Designing a minibinder for a Dendrobium DUF4371 protein

The target is a DUF4371 domain-containing protein from the orchid Dendrobium catenatum, and the sequence used here may be just one domain of it.

Target sequence: MAAETLGVILKDMDDSYFTILVDESRDVSMKEQLAIAVRYVDKLGQVIERFIGICHVSSINALALKASIEEVLAKHSLSIYRIRGQGYDGASNMRGEFNGLKALILKDNPQAFYIHCFSH

Starting binder, 90 residues: VSEDDYRLVEVQGLDEESGEIRSVELRAYFDADEGSWEVRLVDPDGDETLRVRVPNPEPDLSASQMRQLVFVAAKEVYPEIQEALRRAGQ

The two are predicted to dock like this:
């Protein structure tokens, strides 16, 4: 049952299309955590968001962040080269390390452009 | 009250020719009569070009929902977005 459900979800994603969403979560006492989700449009045209993992990072430089994301994606047989958009939330948008991450992903996948919506 | 008439969106991408990260602005307008949004590219002179319609009857989208809507629009016109990014560096 679980394997069939996962297979349906992977089919719905089409191997070429998902947006990665990365949200930095902090315990004020200790370590930074990255909450990683994918967002895609299924075959019915519905926007689906799936949380795929948390990783703990001891270093927040851009290469370490990218490696952590690749590791989480690989657990689900996903590749950074299939990303077609990226988004970072809240305070993450303002951190220089996430600007470096954005650039590293764009260099590997120029179609993974970054989208920021301003308040109105 | 033009700010209330649209949502402002920034798209950043790699200019493949220069290797630089560049930005273009998009504006998203809700069209209640059609139950859809229209996403428009803003050129450096402030003129709106390129119009992409995305069906979505909800007039009040969260930032996350707006990002997804714009992603759908931009994917349909990726070559035009890429050209706009290139021109922004010239």

The site on the target combines a loop from P110 to S119, nearby helix residues such as K102 and L106, and strand residues including T19, R39 and V47. The binder faces it mainly with its first strand and two helices. Each candidate below mutates the template, meaning the best design so far, and is compared with it. All structures and binding effects here come from computation, not from measurement.

1. What happens with R7->M/R67->I/V72->I, one mutation in the binder's first strand and two in its first helix? Prediction: The modelled interaction is about as strong as before. M7 rests against target H120 as the arginine did. I67 keeps target I115 but lets go of C117, and I72 loses valine's faint contact with target V41. The hydrophobic replacements find no new partners, and the template stays.

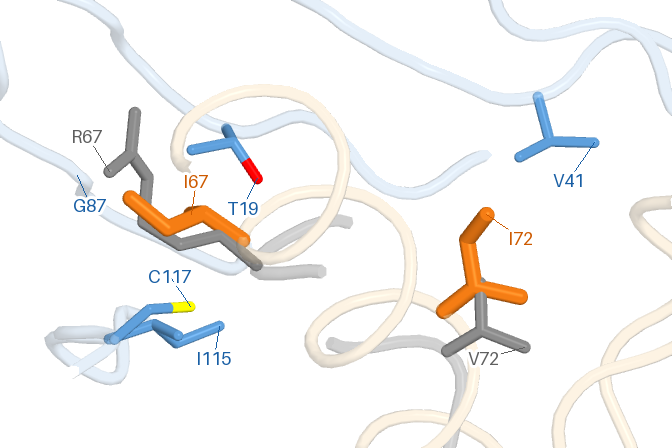
R67->I and V72->I near target V41, I115 and C117, with old side chains in gray, new ones in orange and target residues in blue. In every panel, a dashed line is a polar contact in that particular model; the text follows the consensus of the predictions, so the two can differ.

2. What does Y78->S do in the second helix? Prediction: This candidate is expected to bind much more weakly. The tyrosine lies against target Q111 and F113, whereas with serine the binder cannot be placed reliably, so its contacts are unknown. Serine is probably too small to cover the surface that the ring does. Y78 stays.

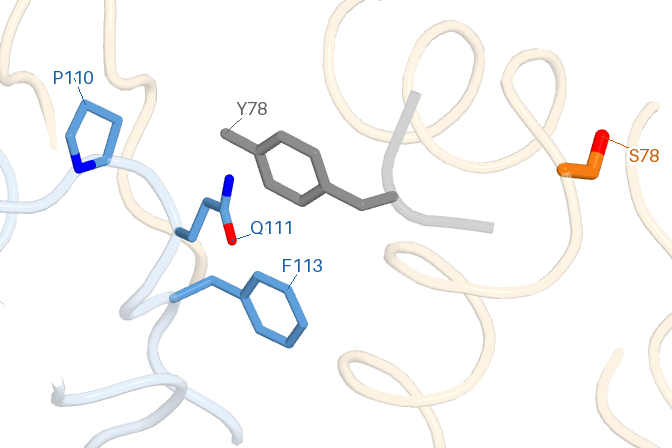
Y78->S, laid onto the earlier design's pose, with target P110, Q111 and F113.

3. How does S64->Q, early in the first helix, fare? Prediction: Modelled binding is essentially unchanged. Glutamine keeps serine's backbone and side-chain hydrogen bonds to target R39, and its longer reach adds one to target D89. The extra bond brings no evident gain, perhaps because water competes for the same groups. The template keeps serine.

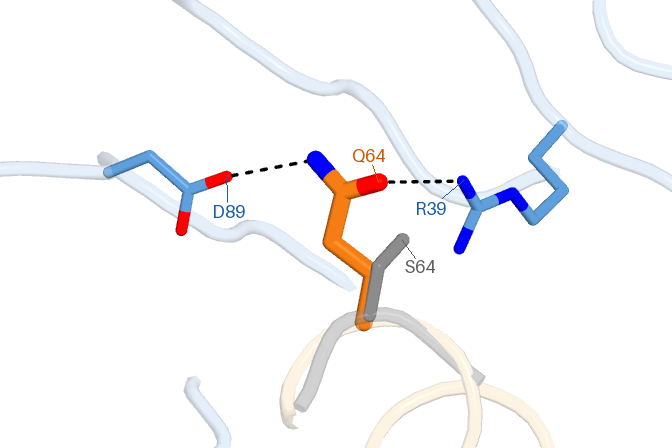
S64->Q with target R39 and D89.

4. What about Y6->W, in the loop before the first strand? Prediction: The candidate should bind about as tightly as the template. Tyrosine only grazes target H120, and tryptophan has no lasting target contact. Elsewhere, binder K75 leaves target Y17. The larger ring appears to have nothing to rest against, and it is not kept.

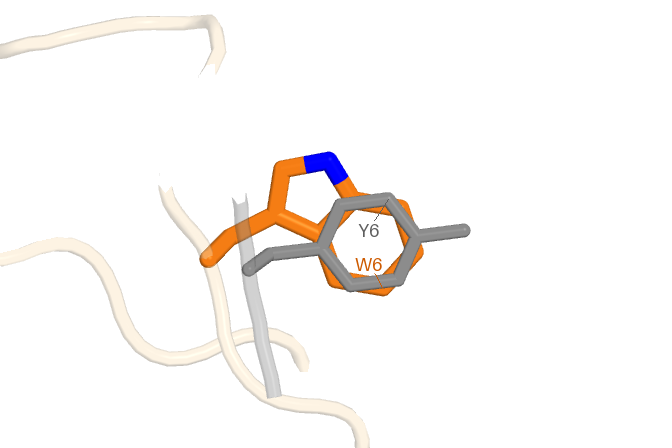
Y6->W, with no target residue close enough to be drawn.

5. What comes of M66->R/Q68->E/Y78->H, across both helices? Prediction: The modelled interaction holds level. R66 only skims target C117, where methionine was seated. E68 stays against target R39 and V47 and adds a hydrogen bond to T19, while H78 retains target Q111 and F113. Histidine's ring may partly stand in for tyrosine's, though gains and losses could be cancelling. None is carried forward.

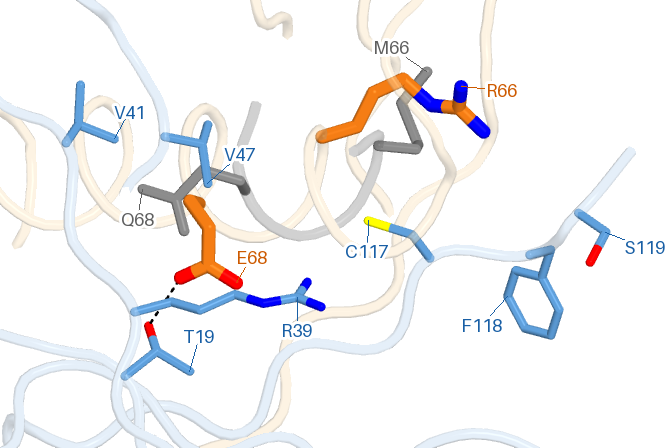
Q68->E and M66->R with target T19, R39, V47 and C117.

6. What is the effect of V9->R in the first strand? Prediction: The modelled interaction gets weaker. Valine sits against target C117, but the arginine version yields no trustworthy arrangement of the complex. A long, charged side chain plausibly fits poorly where the binder's strand runs alongside the target loop. V9 remains.

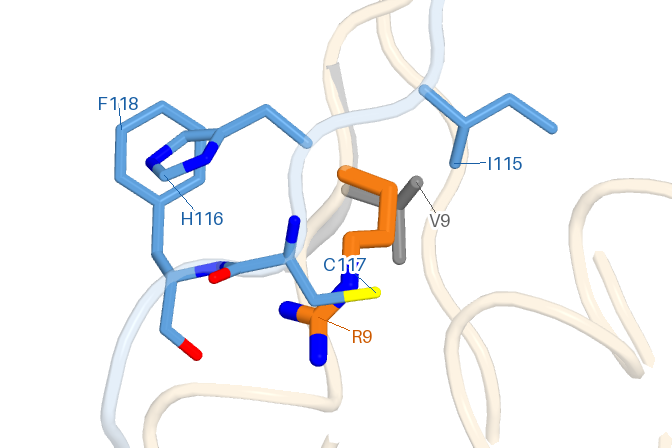
V9->R, laid onto the earlier design's pose, with target I115, H116, C117 and F118.

7. How does the binder respond to L8->E/Q65->Y/F71->L, in the first strand and first helix? Prediction: It is predicted to bind more tightly. E8 preserves leucine's backbone hydrogen bond and contact with target F118. Y65 lies against target V47, whereas glutamine merely brushed R39. L71 keeps phenylalanine's contact with target R84 and adds G85 and I115, and binder R67 gains a hydrogen bond to the I115 backbone. Better nonpolar fit may explain the gain, but no single mutation can be credited. All three enter the template.

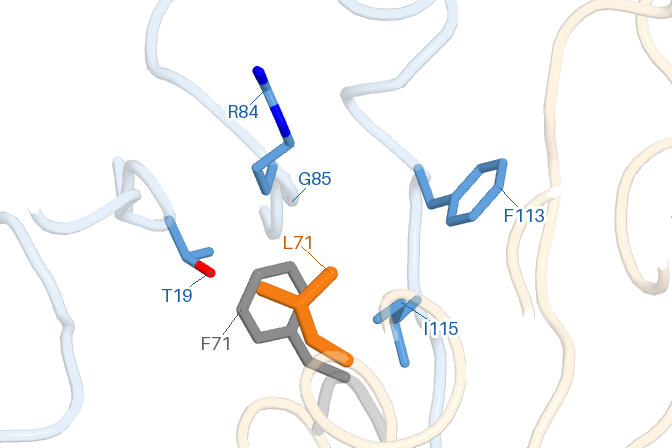
F71->L with target T19, R84, G85, F113 and I115.

8. What does K75->Q change in the first helix? Prediction: The modelled interaction gets stronger. Lysine leaned only on target Y17. Glutamine keeps that contact, adds target R84 and F113, and hydrogen-bonds to the backbones of R84 and Q111. Its neutral amide can both donate and accept hydrogen bonds, which likely suits these backbone groups. Binder S64 and Q68 also gain hydrogen bonds to target E49 and R39, respectively. Q75 joins the template.

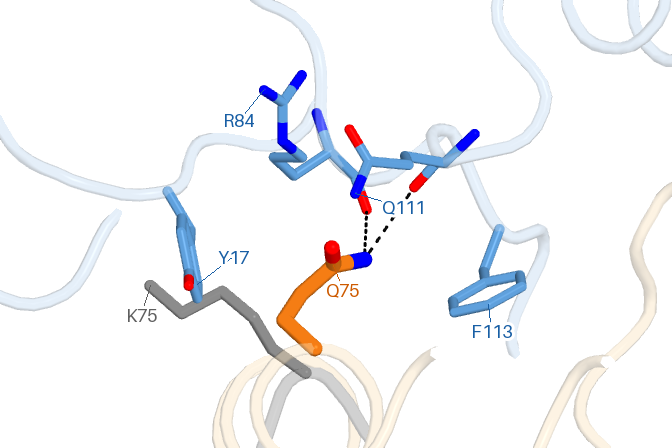
K75->Q with target Y17, R84, Q111 and F113.

9. Where does Q68->H/V70->I/Y78->K, in the two helices, lead? Prediction: Binding is computed to be weaker. H68 loses glutamine's hydrogen bonds to target T19 and R39. I70 meets target I115 more fully than valine did, and K78 stays against target Q111 and F113, adding a hydrogen bond to Q111. The lost bonds at 68 or the missing ring at 78 may outweigh these additions. The template stands.

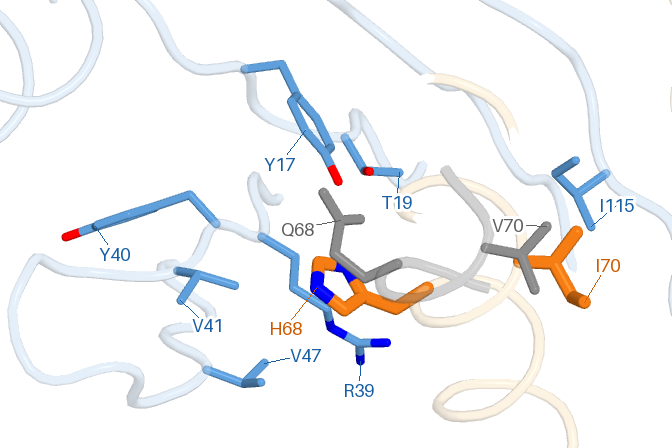
Q68->H and V70->I with target T19, R39, V47 and I115.

10. And Y65->R/Q68->E/L71->F, all in the first helix? Prediction: This candidate is predicted to bind more weakly. R65 still touches target V47 but lacks the hydrogen bond that tyrosine now makes to the G45 backbone. E68 bonds to target T19 but not R39, despite its opposite charge. F71 gives up target R84 and F113 and picks up T19. Any of these changes could contribute, and none is adopted.

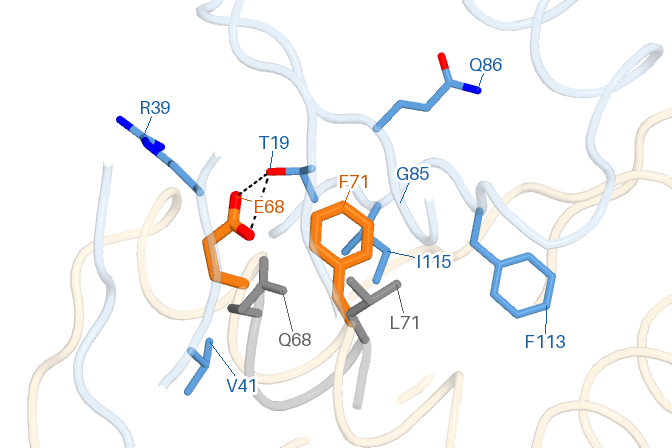
L71->F and Q68->E with target T19, R39, F113 and I115.

11. What follows from E8->Y/R67->I/Y78->S, spanning the first strand and both helices? Prediction: The modelled interaction gets much weaker. The binder shifts on the target, and Y8 loses the backbone hydrogen bond to target F118. I67 removes a positive charge near target R39 but also loses arginine's hold on I115. S78 no longer keeps contact with the target. Y78->S is a likely contributor, given its effect alone in candidate 2. The template is unchanged.

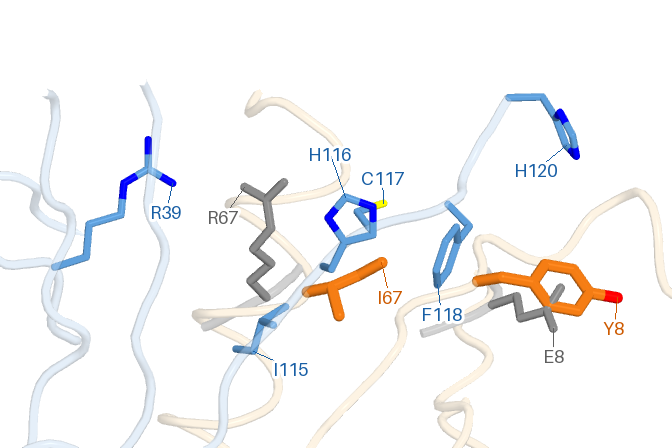
E8->Y and R67->I with target R39, I115 and F118.

12. What does V9->I do in the first strand? Prediction: The computed affinity falls. In this template valine only brushes target I115 through F118, while isoleucine presses against C117. Elsewhere, the hydrogen bonds from binder S64 to target E49 and from binder Q68 to target R39 disappear. Together with the arginine result, this suggests little room for anything larger than valine, which stays.

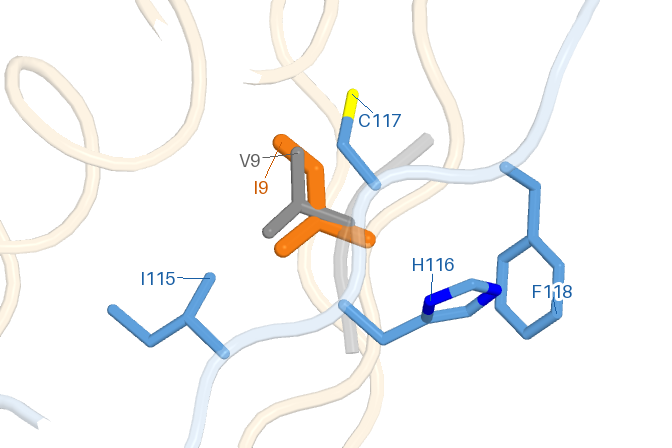
V9->I with target I115, H116, C117 and F118.

13. How does Y65->L fare in the first helix? Prediction: Expected binding is about the same. Leucine still covers target V47 but cannot hydrogen-bond to the G45 backbone as tyrosine does. Meanwhile, binder Q68 gains a bond to the backbone of target R39. Tyrosine's hydroxyl thus seems dispensable as long as a nonpolar side chain meets V47. The template retains Y65.

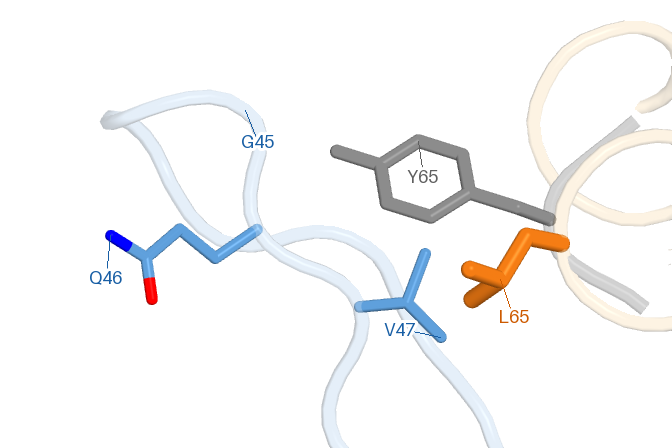
Y65->L with target G45, Q46 and V47.

14. What results from Y65->L/Q75->L/Y78->G, across both helices? Prediction: The candidate is expected to bind far more weakly. L65 now has no consistent target partner. L75 stays near target Y17 and R84 but loses F113 and glutamine's backbone hydrogen bonds, and G78, with no side chain, hardly reaches target F113. Since Y65->L alone makes little difference, suspicion falls on positions 75 and 78. All three are set aside.

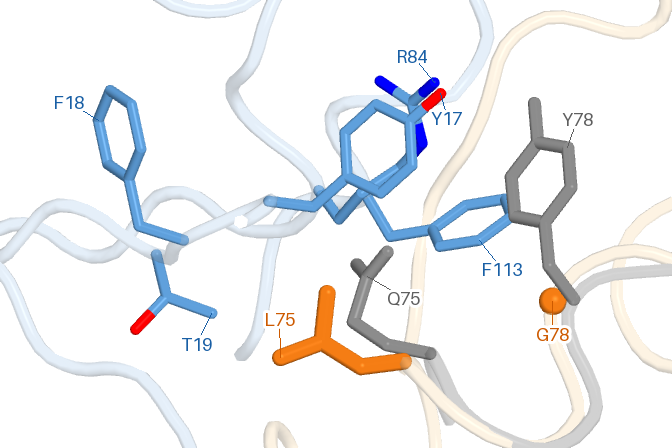
Q75->L and Y78->G, with the old binder laid onto the new pose, near target Y17, R84 and F113.

15. What does Q75->L do on its own? Prediction: Modelled binding becomes much weaker. Leucine touches target Y17, R84 and F113 just as glutamine does, but its side chain cannot hydrogen-bond to the backbones of R84 and Q111. With similar size and the same neighbours, the difference points to the amide's bonds as the valuable feature here. Q75 stays.

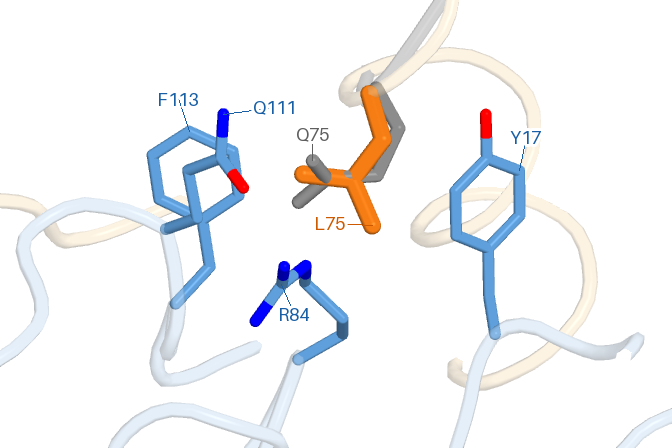
Q75->L with target Y17, R84, Q111 and F113.

16. What about Q68->L, in the middle of the first helix? Prediction: The binder is predicted to hold on more weakly. Leucine keeps target R39, Y40 and V47 and adds V41, but forfeits the hydrogen bonds to T19 and R39. Extra nonpolar contact apparently cannot repay the loss of a polar partner for this mixed surface. Q68 is retained.

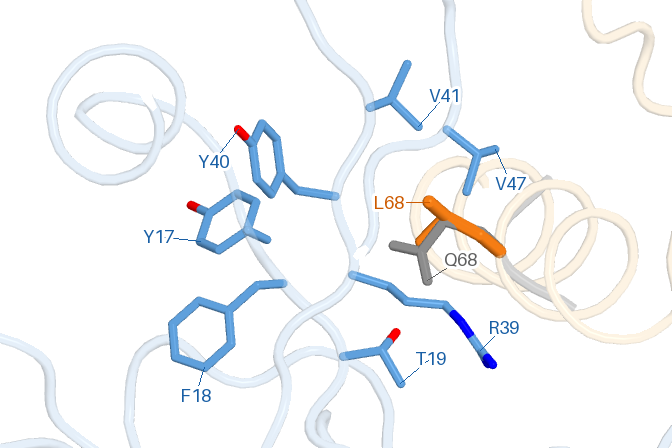
Q68->L with target T19, R39, Y40, V41 and V47.

17. What happens with L71->S in the first helix? Prediction: The modelled interaction hardly changes. Leucine nestles among target R84, G85, F113 and I115, while serine makes only glancing contacts. However, binder R67 gains a salt bridge with target D89, and binder Q75 gains a hydrogen bond to target Q111. These may compensate, or leucine's contacts may matter less than they appear to. The template keeps L71.

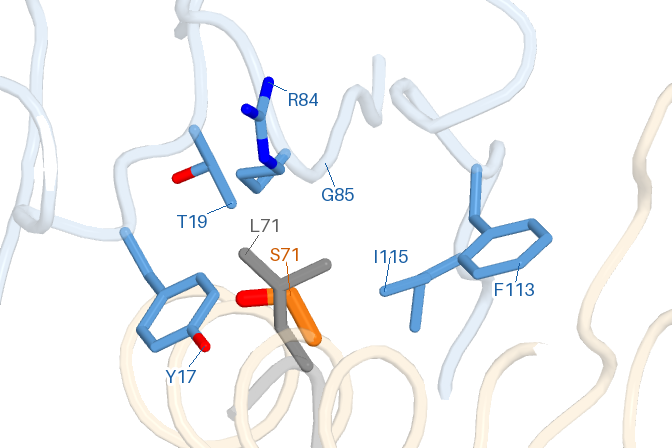
L71->S with target R84, G85, F113 and I115.

18. How does Y65->F/L71->Y/Y78->V, in the two helices, turn out? Prediction: Computed binding weakens. F65 keeps target V47 without the hydrogen bond to G45. Y71 bonds to the backbones of target Q86 and I115 but leaves R84 and F113. V78 still meets target Q111 and F113, with a smaller side chain. Added bulk at 71 or the lost ring at 78 could be responsible, and the template stays as it is.

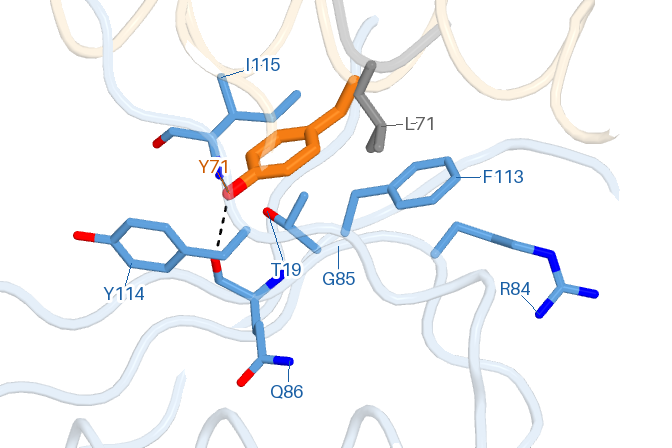
L71->Y with target R84, Q86, F113 and I115.

19. What does S64->P do early in the first helix? Prediction: This candidate is predicted to bind more tightly. Serine's hydrogen bonds to target R39 and E49 give way to proline's contacts with target C117 and F118. Binder R67 gains a hydrogen bond to the backbone of target H116, and binder N56 gains one to that of G45. Binder E8 and E10, however, lose their backbone bonds to target F118 and H116. Proline often suits the first turn of a helix, and its rigid, nonpolar ring may seat the target loop well enough to offset these losses. P64 is carried forward.

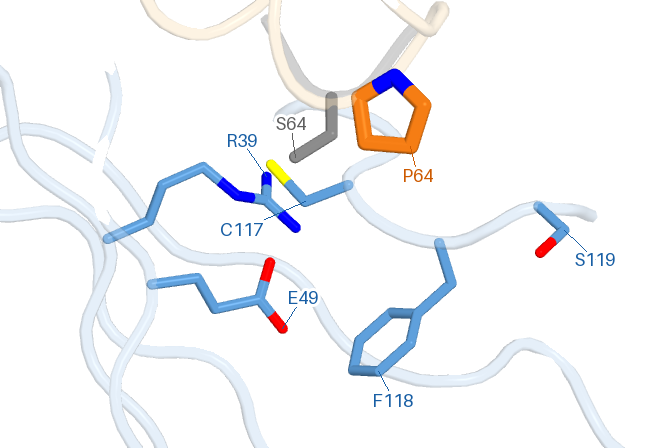
S64->P with target R39, E49, C117 and F118.

Candidate 19 is the best design overall. It carries L8->E/S64->P/Q65->Y/F71->L/K75->Q and is predicted to bind much more tightly than the starting binder, with a confidently modelled interface.

Final sequence: VSEDDYREVEVQGLDEESGEIRSVELRAYFDADEGSWEVRLVDPDGDETLRVRVPNPEPDLSAPYMRQLVLVAAQEVYPEIQEALRRAGQ

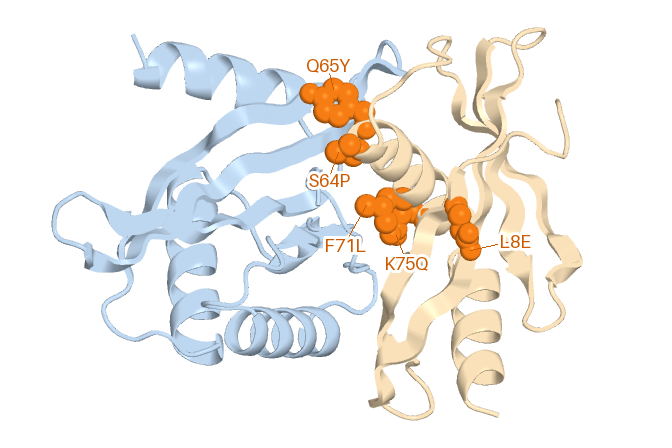
The whole final complex, with the target in pale blue, the binder in pale orange and side chains that differ from the start as orange spheres.

What does this target want from a binder? The predictions favor nonpolar cover for its loop, combined with a few well-placed hydrogen bonds. The clearest preferences are glutamine at binder position 75, bonding to the backbones of target R84 and Q111, and a ring at 78, such as tyrosine, over target Q111 and F113. They also favor glutamine at 68 beside target T19 and R39, proline at 64 against target C117 and F118, and a compact valine at 9. Tyrosine or leucine serves at 65 over target V47, and position 71 accepts leucine or serine.

Binder Q12 bonds to target K102 and Y114, and binder L14 and I21 rest against target L106, but these positions are never varied, so their importance is untested.

The predictions argue against leucine at 68 or 75, larger side chains at 9 and very small ones at 78. Aromatic replacements for L71 also look doubtful, though they appear only alongside other mutations. An added contact is no guarantee of tighter modelled binding, especially when it costs a hydrogen bond at 68 or 75.